The target is an archaeal protein containing a Roadblock/LAMTOR2 domain. The site is mostly helical, with adjoining strand and loop residues, and the binder is an antibody Fv.

Target sequence: MQPALEGVIATAKKCAPSIHAIFIIDSAGSVSATSDPAPIPISDLSFLSSLMLIAQHIASGFKLGNVNHMFLEGKEKSMILIKATDKNSIVAVIENSMPTPPALVSLRIIVEHLKKLEELTGESQTIP

Starting design: VH: QVQLQETGGGLVQPGGSMKISCVTSGFTSDFLWPSWVRQSPGKGLEWVAEILKFGPIVTTYYAPSVKGRFTVSRDDSQNMVYLQMNNLRAEDTGIYYCAQNSMDRDAFDYWGQGTTVTVSS VL: DIVLTQTPLTLPVSPGQRATISCRASQSVQFIGTSFLNWYQQKPGQPPKLLVHAASSLHSGVPARFSGSGSGTDFTLTIHPVEPEDFATYYCQQEDISPSTFGGGTKLEIK

Predicted starting complex, target first:
């Protein structure tokens, strides 16, 4: 599972140069796969999991419905947090100076891969 | 320039099987992936199947109307994609297009001329 | 599955006029602010030809008289002014949620 997901993430960065980093995190905030061994501490990723819980609480109070994603727009980079499945979320850091559409396609593909892998109970490839 | 060419269509009886093929110059890129789209006489377009290679994972997708009966596959060494169609029904009759989806547009920007499949007694 | 409903089924117009074709999705086809809704033109005996992707992005080589608009569930293809070569069938298509689906088509006819 993890090596195959890291291959998918590496391809996503290759196909979408605006992607600075991608992390796949579980519901407890643990990293399942990452594109970047760079200096983002694991504890900072745990805070993002807590942020998603807080966001859902606030959304419930304002009757927004379930939070599907969060977009944090900075001046230099943006961060997208996506609830891909009940078990897994995607955190993507995007360079604002570069074209965004390939990044969105790559992220959508990763979401679909995660959904399909969970349906297949661990199969990393789909056989017809 | 991408070129797509379908072959293998023809007449088949209900319950029969047929394999159609597409040769393309675009299958070697992770940015581009082939799909099958069909069109019935006098009806609209229907996406049928898609085979995506993204990193180490090859994933196939099927329309509900063909899932379990059709199998899409690829041979990258020959730039071929195949559609094996089993247990064919009259409603499977139509023109089958090989089309290329692209990552930067997420749309079918190149199409073959199509091959006709007729399911009739 | 996402159902795409096109209206009208047939649209008679005269050359020089404006043609407006509607596509309504049964649920949103938007992923993180981008609507993955495409438009195709098909003439008899030919495969479809891409006109618009991502709701409003004109494909290379398509004349500027074509434009797409809308987001979420409601989308429009506009042709202004209609030229004689534009009489054809037009299809919308969504790529947001598997399976990908097409609208039923709108035939643009000379009035």
């Amino acid at each position: 599972m993890q090596p195959a997901l890291e291959g998918v993430i590496a391809t996503a960065k290759k196909c979408a140069p605006s992607i600075h980093a991608i992390f796949i995190i579980d519901s407890a905030g643990s990293v399942s796969a990452t594109s970047d061994p760079a200096p983002i501490p694991i504890s900072d990723l745990s805070f993002l999991s807590s942020l998603m819980l807080i966001a859902q609480h606030i959304a419930s109070g304002f009757k927004l419905g379930n939070v599907n994603h969060m977009f944090l727009e900075g001046k230099e980079k943006s961060m997208i947090l996506i609830k891909a499945t009940d078990k897994n979320s995607i955190v993507a850091v995007i360079e604002n100076s570069m074209p965004t559409p390939p990044a969105l396609v790559s992220l959508r593909i990763i979401v679909e891969h995660l959904k399909k892998l969970e349906e297949l109970t661990g199969e990393s490839q789909t056989i017809p | 320039q991408v070129q797509l060419q379908e072959t293998g269509g023809g007449l088949v009886q209900p319950g029969g099987s047929m394999k159609i093929s597409c040769v393309t110059s675009g299958f070697t890129s992770d940015f581009l992936w082939p799909s099958w789209v069909r069109q019935s006489p006098g009806k609209g377009l229907e996406w049928v199947a898609e085979i995506l290679k993204f990193g180490p994972i090859v994933t196939t997708y099927y329309a509900p109307s063909v899932k379990g009966r059709f199998t899409v596959s690829r041979d990258d060494s020959q730039n071929m994609v195949y559609l094996q169609m089993n247990n064919l029904r009259a409603e499977d009759t139509g023109i089958y297009y090989c089309a290329q989806n692209s990552m930067d547009r997420d749309a079918f920007d190149y199409w073959g001329q199509g091959t006709t499949v007729t399911v009739s007694s | 599955d996402i159902v795409l409903t096109q209206t009208p089924l047939t649209l008679p117009v005269s050359p020089g006029q404006r043609a407006t074709i509607s596509c309504r999705a049964s649920q949103s086809v938007q992923f993180i602010g981008t609507s993955f809704l495409n438009w195709y033109q098909q003439k008899p005996g030919q495969p479809p030809k891409l006109l618009v992707h991502a709701a409003s992005s004109l494909h290379s080589g398509v004349p500027a008289r074509f434009s797409g608009s809308g987001s979420g569930t409601d989308f429009t293809l506009t042709i202004h002014p209609v030229e004689p070569e534009d009489f054809a069938t037009y299809y919308c298509q969504q790529e947001d949620i598997s399976p990908s689906t097409f609208g039923g088509g709108t035939k643009l006819e000379i009035k």

Numbering is sequential along each chain, not by an antibody scheme. Every verdict on binding comes from a computed score of a modelled structure, so neither outcomes nor structures are measured.

## Mutant 1

Q: Heavy-chain F31, in CDR-H1, rests against target C15. What does F31Y do?

A: Predicted binding is improved, and this becomes the current lead. Tyrosine keeps the same contact, so the contacts leave the gain unexplained.

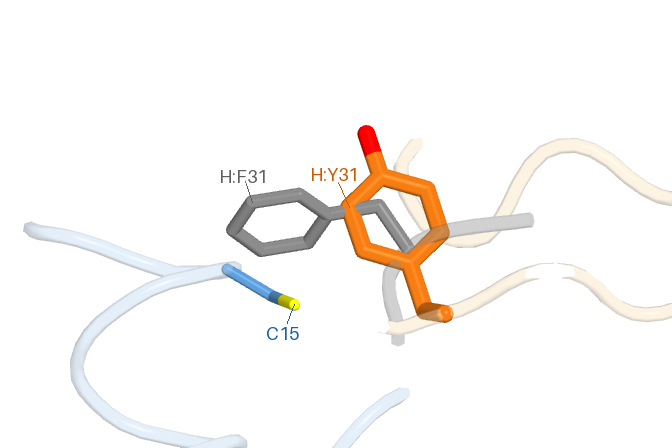
Heavy-chain F31Y near target C15, overlaid on the new pose, with the old side chain gray, the new orange and the target blue. Only one of the repeated predictions is pictured each time, with dashes for its possible hydrogen bonds; some don't hold up in repeat predictions, and the text doesn't count them.

## Mutant 2

Q: Heavy-chain I57, in CDR-H2, touches target V8 and H113. How does I57L fare?

A: Predicted affinity increases, and the edit is kept. Leucine retains H113 but leaves V8, while heavy-chain T59 gains a hydrogen bond to target K116. The different branching may let the loop settle better.

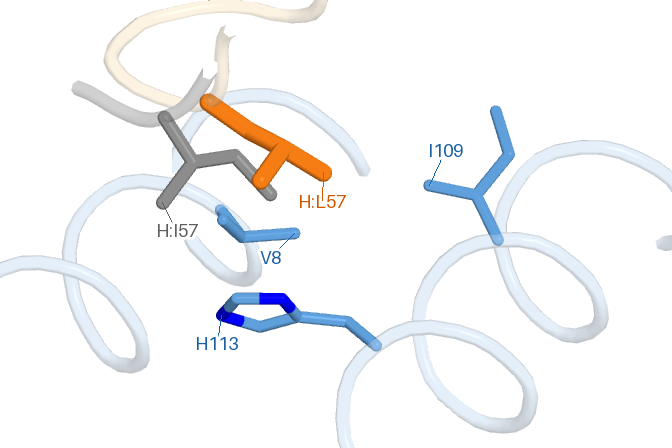
Heavy-chain I57L beside target V8, I109 and H113.

## Mutant 3

Q: Heavy-chain F54, in CDR-H2, sits among target helix residues V8, T11, A12, S106 and I109. What follows from F54N?

A: Predicted binding is greatly reduced, and the current lead stays. No reliable pose emerges. A small polar amide probably cannot replace the ring in this largely nonpolar pocket.

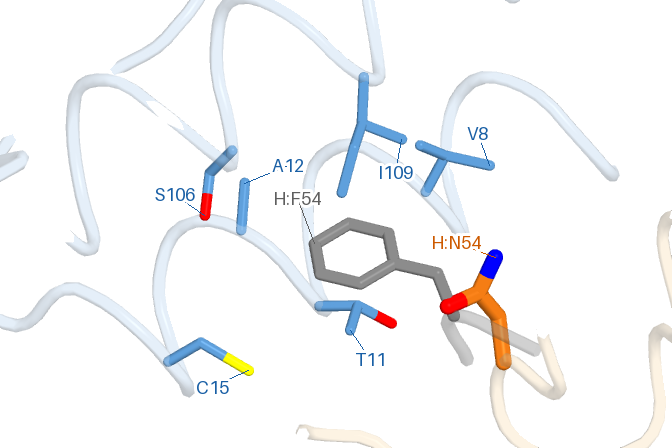
Heavy-chain F54N laid onto the earlier pose, among target V8, T11, A12 and I109.

## Mutant 4

Q: Heavy-chain G55 grazes target T11, while light-chain I32, in CDR-L1, contacts target H69, I80, I82 and L104. What about G55E with I32V?

A: The pair is inferior by the score and is dropped. The glutamate's backbone hydrogen-bonds to T11, but valine loses I82. Shorter reach toward the strands may matter, though neither edit is tested alone.

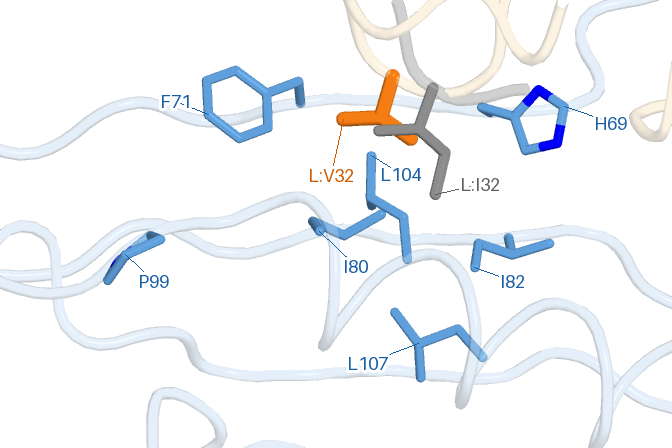
Light-chain I32V with target H69, I80, I82 and L104.

## Mutant 5

Q: Heavy-chain F54 spans target helices from V8 to I109. What happens with F54L?

A: Predicted affinity is far lower, so phenylalanine stays. The complex cannot be modelled confidently. Hydrophobicity alone seems insufficient, and the ring's size and flatness probably matter.

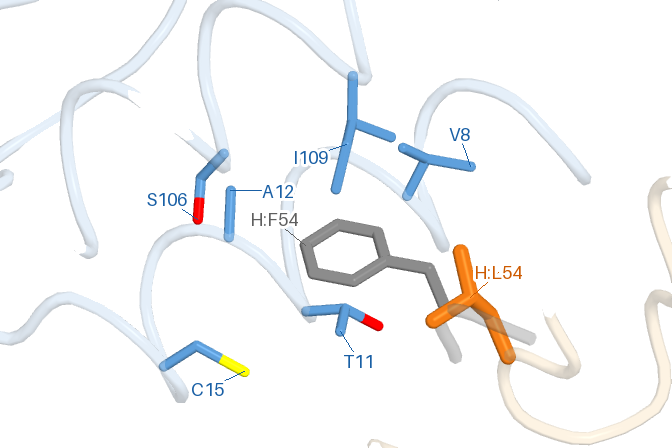
Heavy-chain F54L laid onto the earlier pose, near target V8, A12 and I109.

## Mutant 6

Q: Heavy-chain D106, in CDR-H3, touches target V105 and forms a salt bridge with R108. Light-chain F31 lies against target L104, L107 and R108. How do heavy-chain D106T and light-chain F31Y fare together?

A: Predicted binding is essentially unchanged, and neither is kept. Threonine loses the salt bridge and tyrosine loses L107. A new salt bridge from heavy-chain D30 to target K14 may compensate.

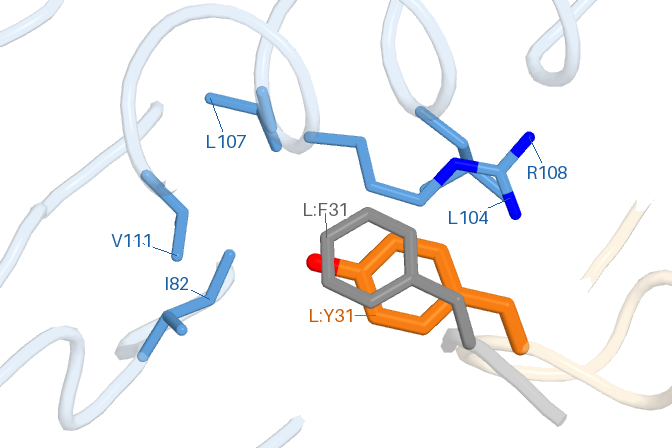
Light-chain F31Y beside target L104, L107 and R108.

## Mutant 7

Q: Heavy-chain R105 has no stable target contact, and its neighbour D106 pairs with target R108. What do R105P and D106S do?

A: Together they are predicted to strengthen binding, and both join the current lead. Serine hydrogen-bonds to R108, and heavy-chain D104 now meets target P101 and P102. Proline makes no lasting contact but may shape the loop; its share cannot be separated from serine's.

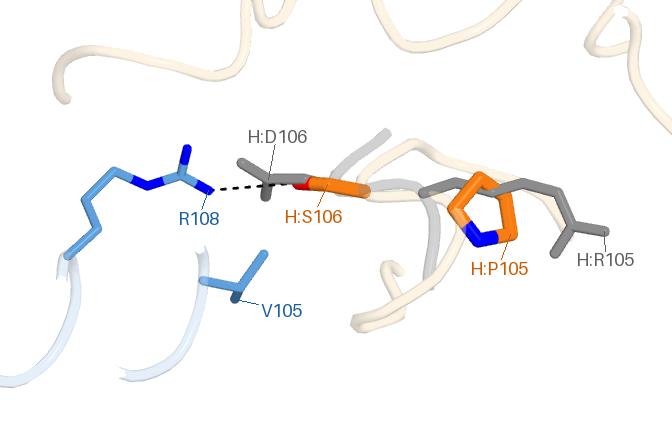
Heavy-chain R105P and D106S with target V105 and R108.

## Mutant 8

Q: Light-chain I32 covers target H69, I80, I82 and L104. What is the effect of I32L?

A: Predicted affinity is about the same, so isoleucine remains. Leucine preserves those contacts and adds target L107, suggesting that this patch accepts either aliphatic shape.

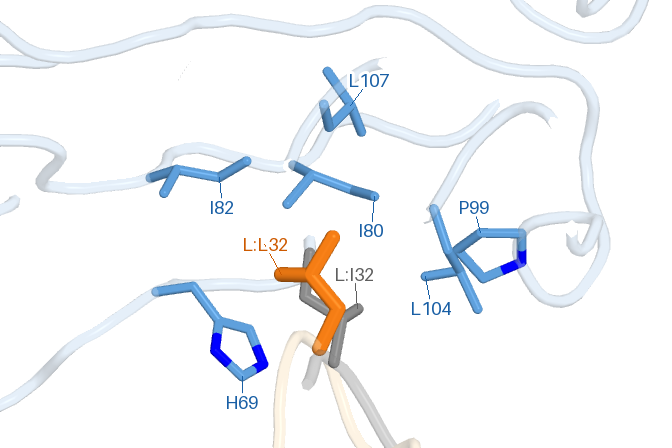
Light-chain I32L with target H69, I80, I82, L104 and L107.

## Mutant 9

Q: Heavy-chain W33, in CDR-H1, leans on target V105 and I109, and heavy-chain G55 skims target T11. What comes of W33L with G55A?

A: Predicted affinity decreases sharply, and both are discarded. Leucine has no steady hold on the target, while alanine only brushes target G7 and T11. Losing the large ring is a plausible cause, but alanine could also restrict the loop.

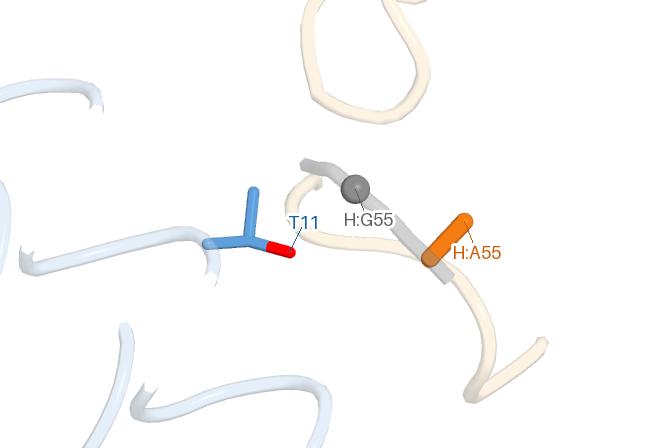
Heavy-chain G55A near target T11.

## Mutant 10

Q: In the current lead, heavy-chain L57 touches target P3 and H113. How does L57S compare?

A: Predicted binding is reduced, so leucine is retained. Serine hydrogen-bonds to H113 but loses P3, and heavy-chain Y31 and F54 both leave target C15. The polar bond apparently does not repay the lost packing.

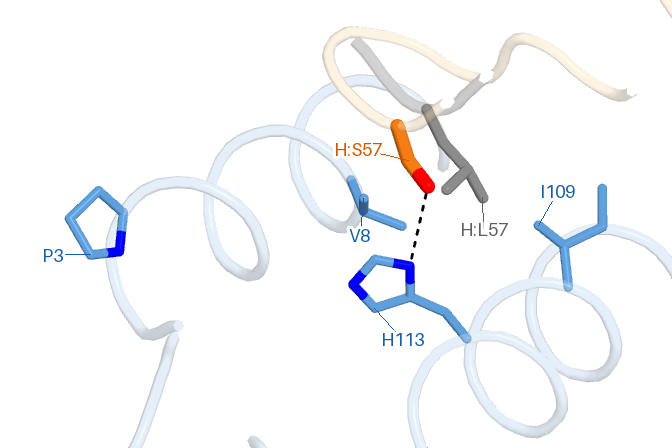
Heavy-chain L57S with target P3, V8, I109 and H113.

## Mutant 11

Q: Light-chain I32 faces target strand residues H69, I80 and I82, plus helical L104. What does I32E do?

A: It is predicted to weaken binding greatly and is not adopted. Glutamate loses I82, and heavy-chain hydrogen bonds to target K116 disappear. Burying a charge against this mostly hydrophobic patch is probably costly.

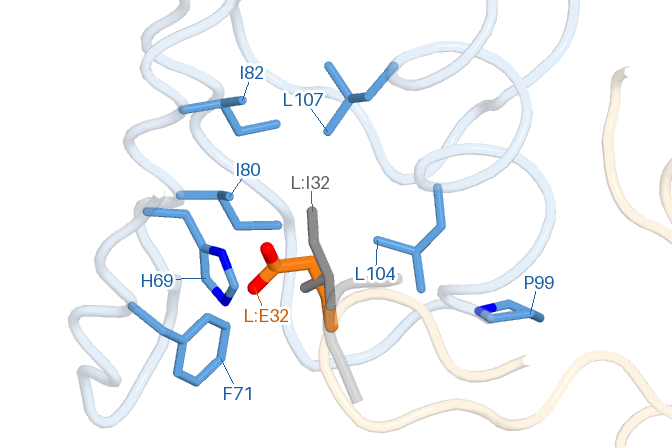
Light-chain I32E beside target H69, I80, I82 and L104.

## Mutant 12

Q: Light-chain F36, in CDR-L1, contacts target L104 and R108. What happens with F36Y?

A: This mutant is far inferior by the score, and the current lead stands. The added hydroxyl may be crowded or buried without a partner, but with no trustworthy pose this remains a guess.

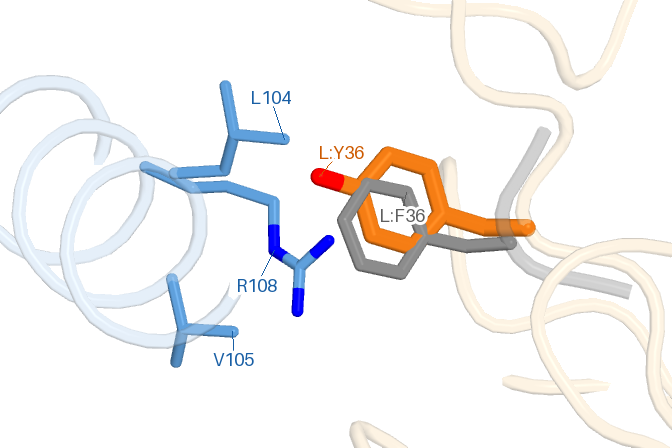
Light-chain F36Y laid onto the earlier pose, near target L104, V105 and R108.

## Mutant 13

Q: Heavy-chain F54 now contacts target C15 as well as V8, T11, A12, S106 and I109. How does F54R fare?

A: Predicted affinity is much lower, and the edit is set aside. Again there is no dependable pose. Arginine is large, but its charge and flexibility probably suit the pocket less than an aromatic ring does.

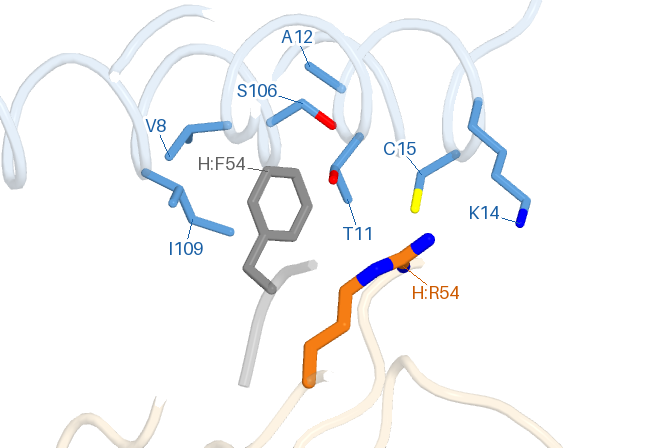
Heavy-chain F54R laid onto the earlier pose, among target V8, T11, C15 and I109.

## Mutant 14

Q: Neither heavy-chain P34, in CDR-H1, nor light-chain P99, in CDR-L3, consistently touches the target. What follows from P34T with P99S?

A: Predicted affinity is higher, and both enter the current lead. Neither new residue makes steady contact. However, light-chain D96 gains a salt bridge to target R108 and light-chain I97 meets target R108 and I109, while heavy-chain S106 loses its hydrogen bond. Removing one or both prolines may let the loops rearrange.

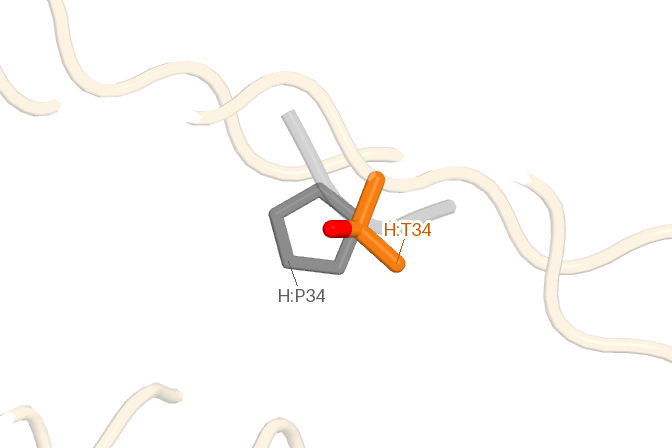
Heavy-chain P34T, with no target residue close enough to draw.

## Mutant 15

Q: Heavy-chain D104 rests on target P101 and P102, and heavy-chain S106 lightly touches target V105 and R108. What do D104P and S106R do?

A: Predicted affinity decreases, so neither is carried forward. Proline keeps only P102, and arginine finds no stable contact. Lost packing or repulsion from target R108 could be responsible.

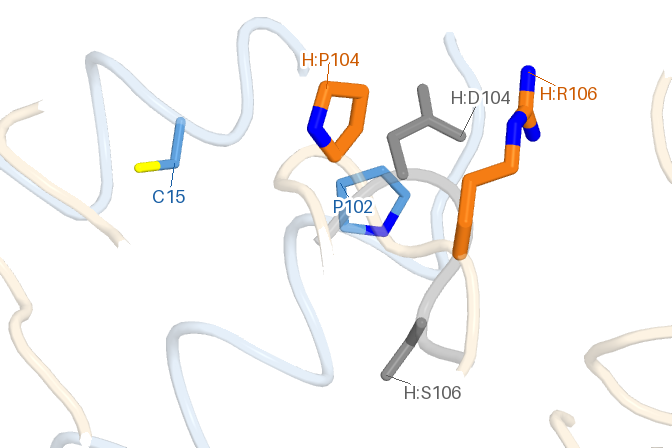
Heavy-chain D104P and S106R near target C15 and P102, with the old binder laid onto the new pose.

## The resulting design

Mutant 14 is the best overall, far superior to the start by the score, with a confidently modelled interface. It carries heavy-chain F31Y, P34T, I57L, R105P and D106S, and light-chain P99S.

Final design: VH: QVQLQETGGGLVQPGGSMKISCVTSGFTSDYLWTSWVRQSPGKGLEWVAEILKFGPLVTTYYAPSVKGRFTVSRDDSQNMVYLQMNNLRAEDTGIYYCAQNSMDPSAFDYWGQGTTVTVSS VL: DIVLTQTPLTLPVSPGQRATISCRASQSVQFIGTSFLNWYQQKPGQPPKLLVHAASSLHSGVPARFSGSGSGTDFTLTIHPVEPEDFATYYCQQEDISSSTFGGGTKLEIK

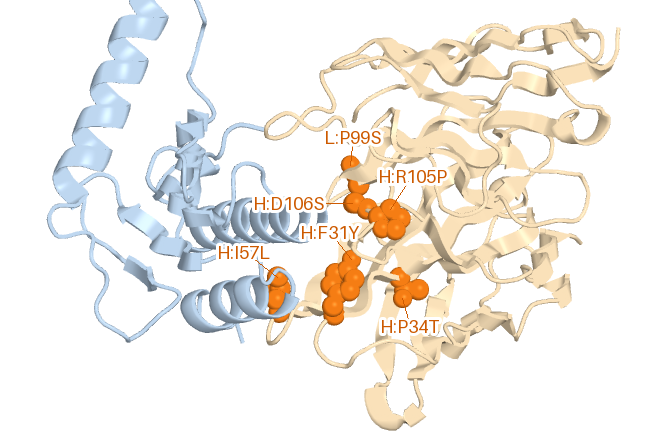
The final complex, with the target pale blue, the binder pale orange and side chains that differ from the start as orange spheres.

The predictions favor an aromatic anchor between the target's helices: phenylalanine at heavy-chain 54, supported by leucine at heavy-chain 57 and, less certainly, tryptophan at heavy-chain 33. On the light chain, they favor isoleucine or leucine at 32 against the target's strands, and phenylalanine at 36 beside target L104 and R108. In the final model, light-chain E95 and D96 supply acidic partners for R108. Loop shape also seems to matter, since paired edits that add proline at heavy-chain 105 or remove it at heavy-chain 34 and light-chain 99 improve predicted binding.

The predictions disfavor smaller or charged replacements at heavy-chain 54, serine at heavy-chain 57, an acid at light-chain 32 and tyrosine at light-chain 36. Replacing heavy-chain G55, or introducing heavy-chain P104 and R106, also looks unfavorable, though that evidence comes only from paired edits.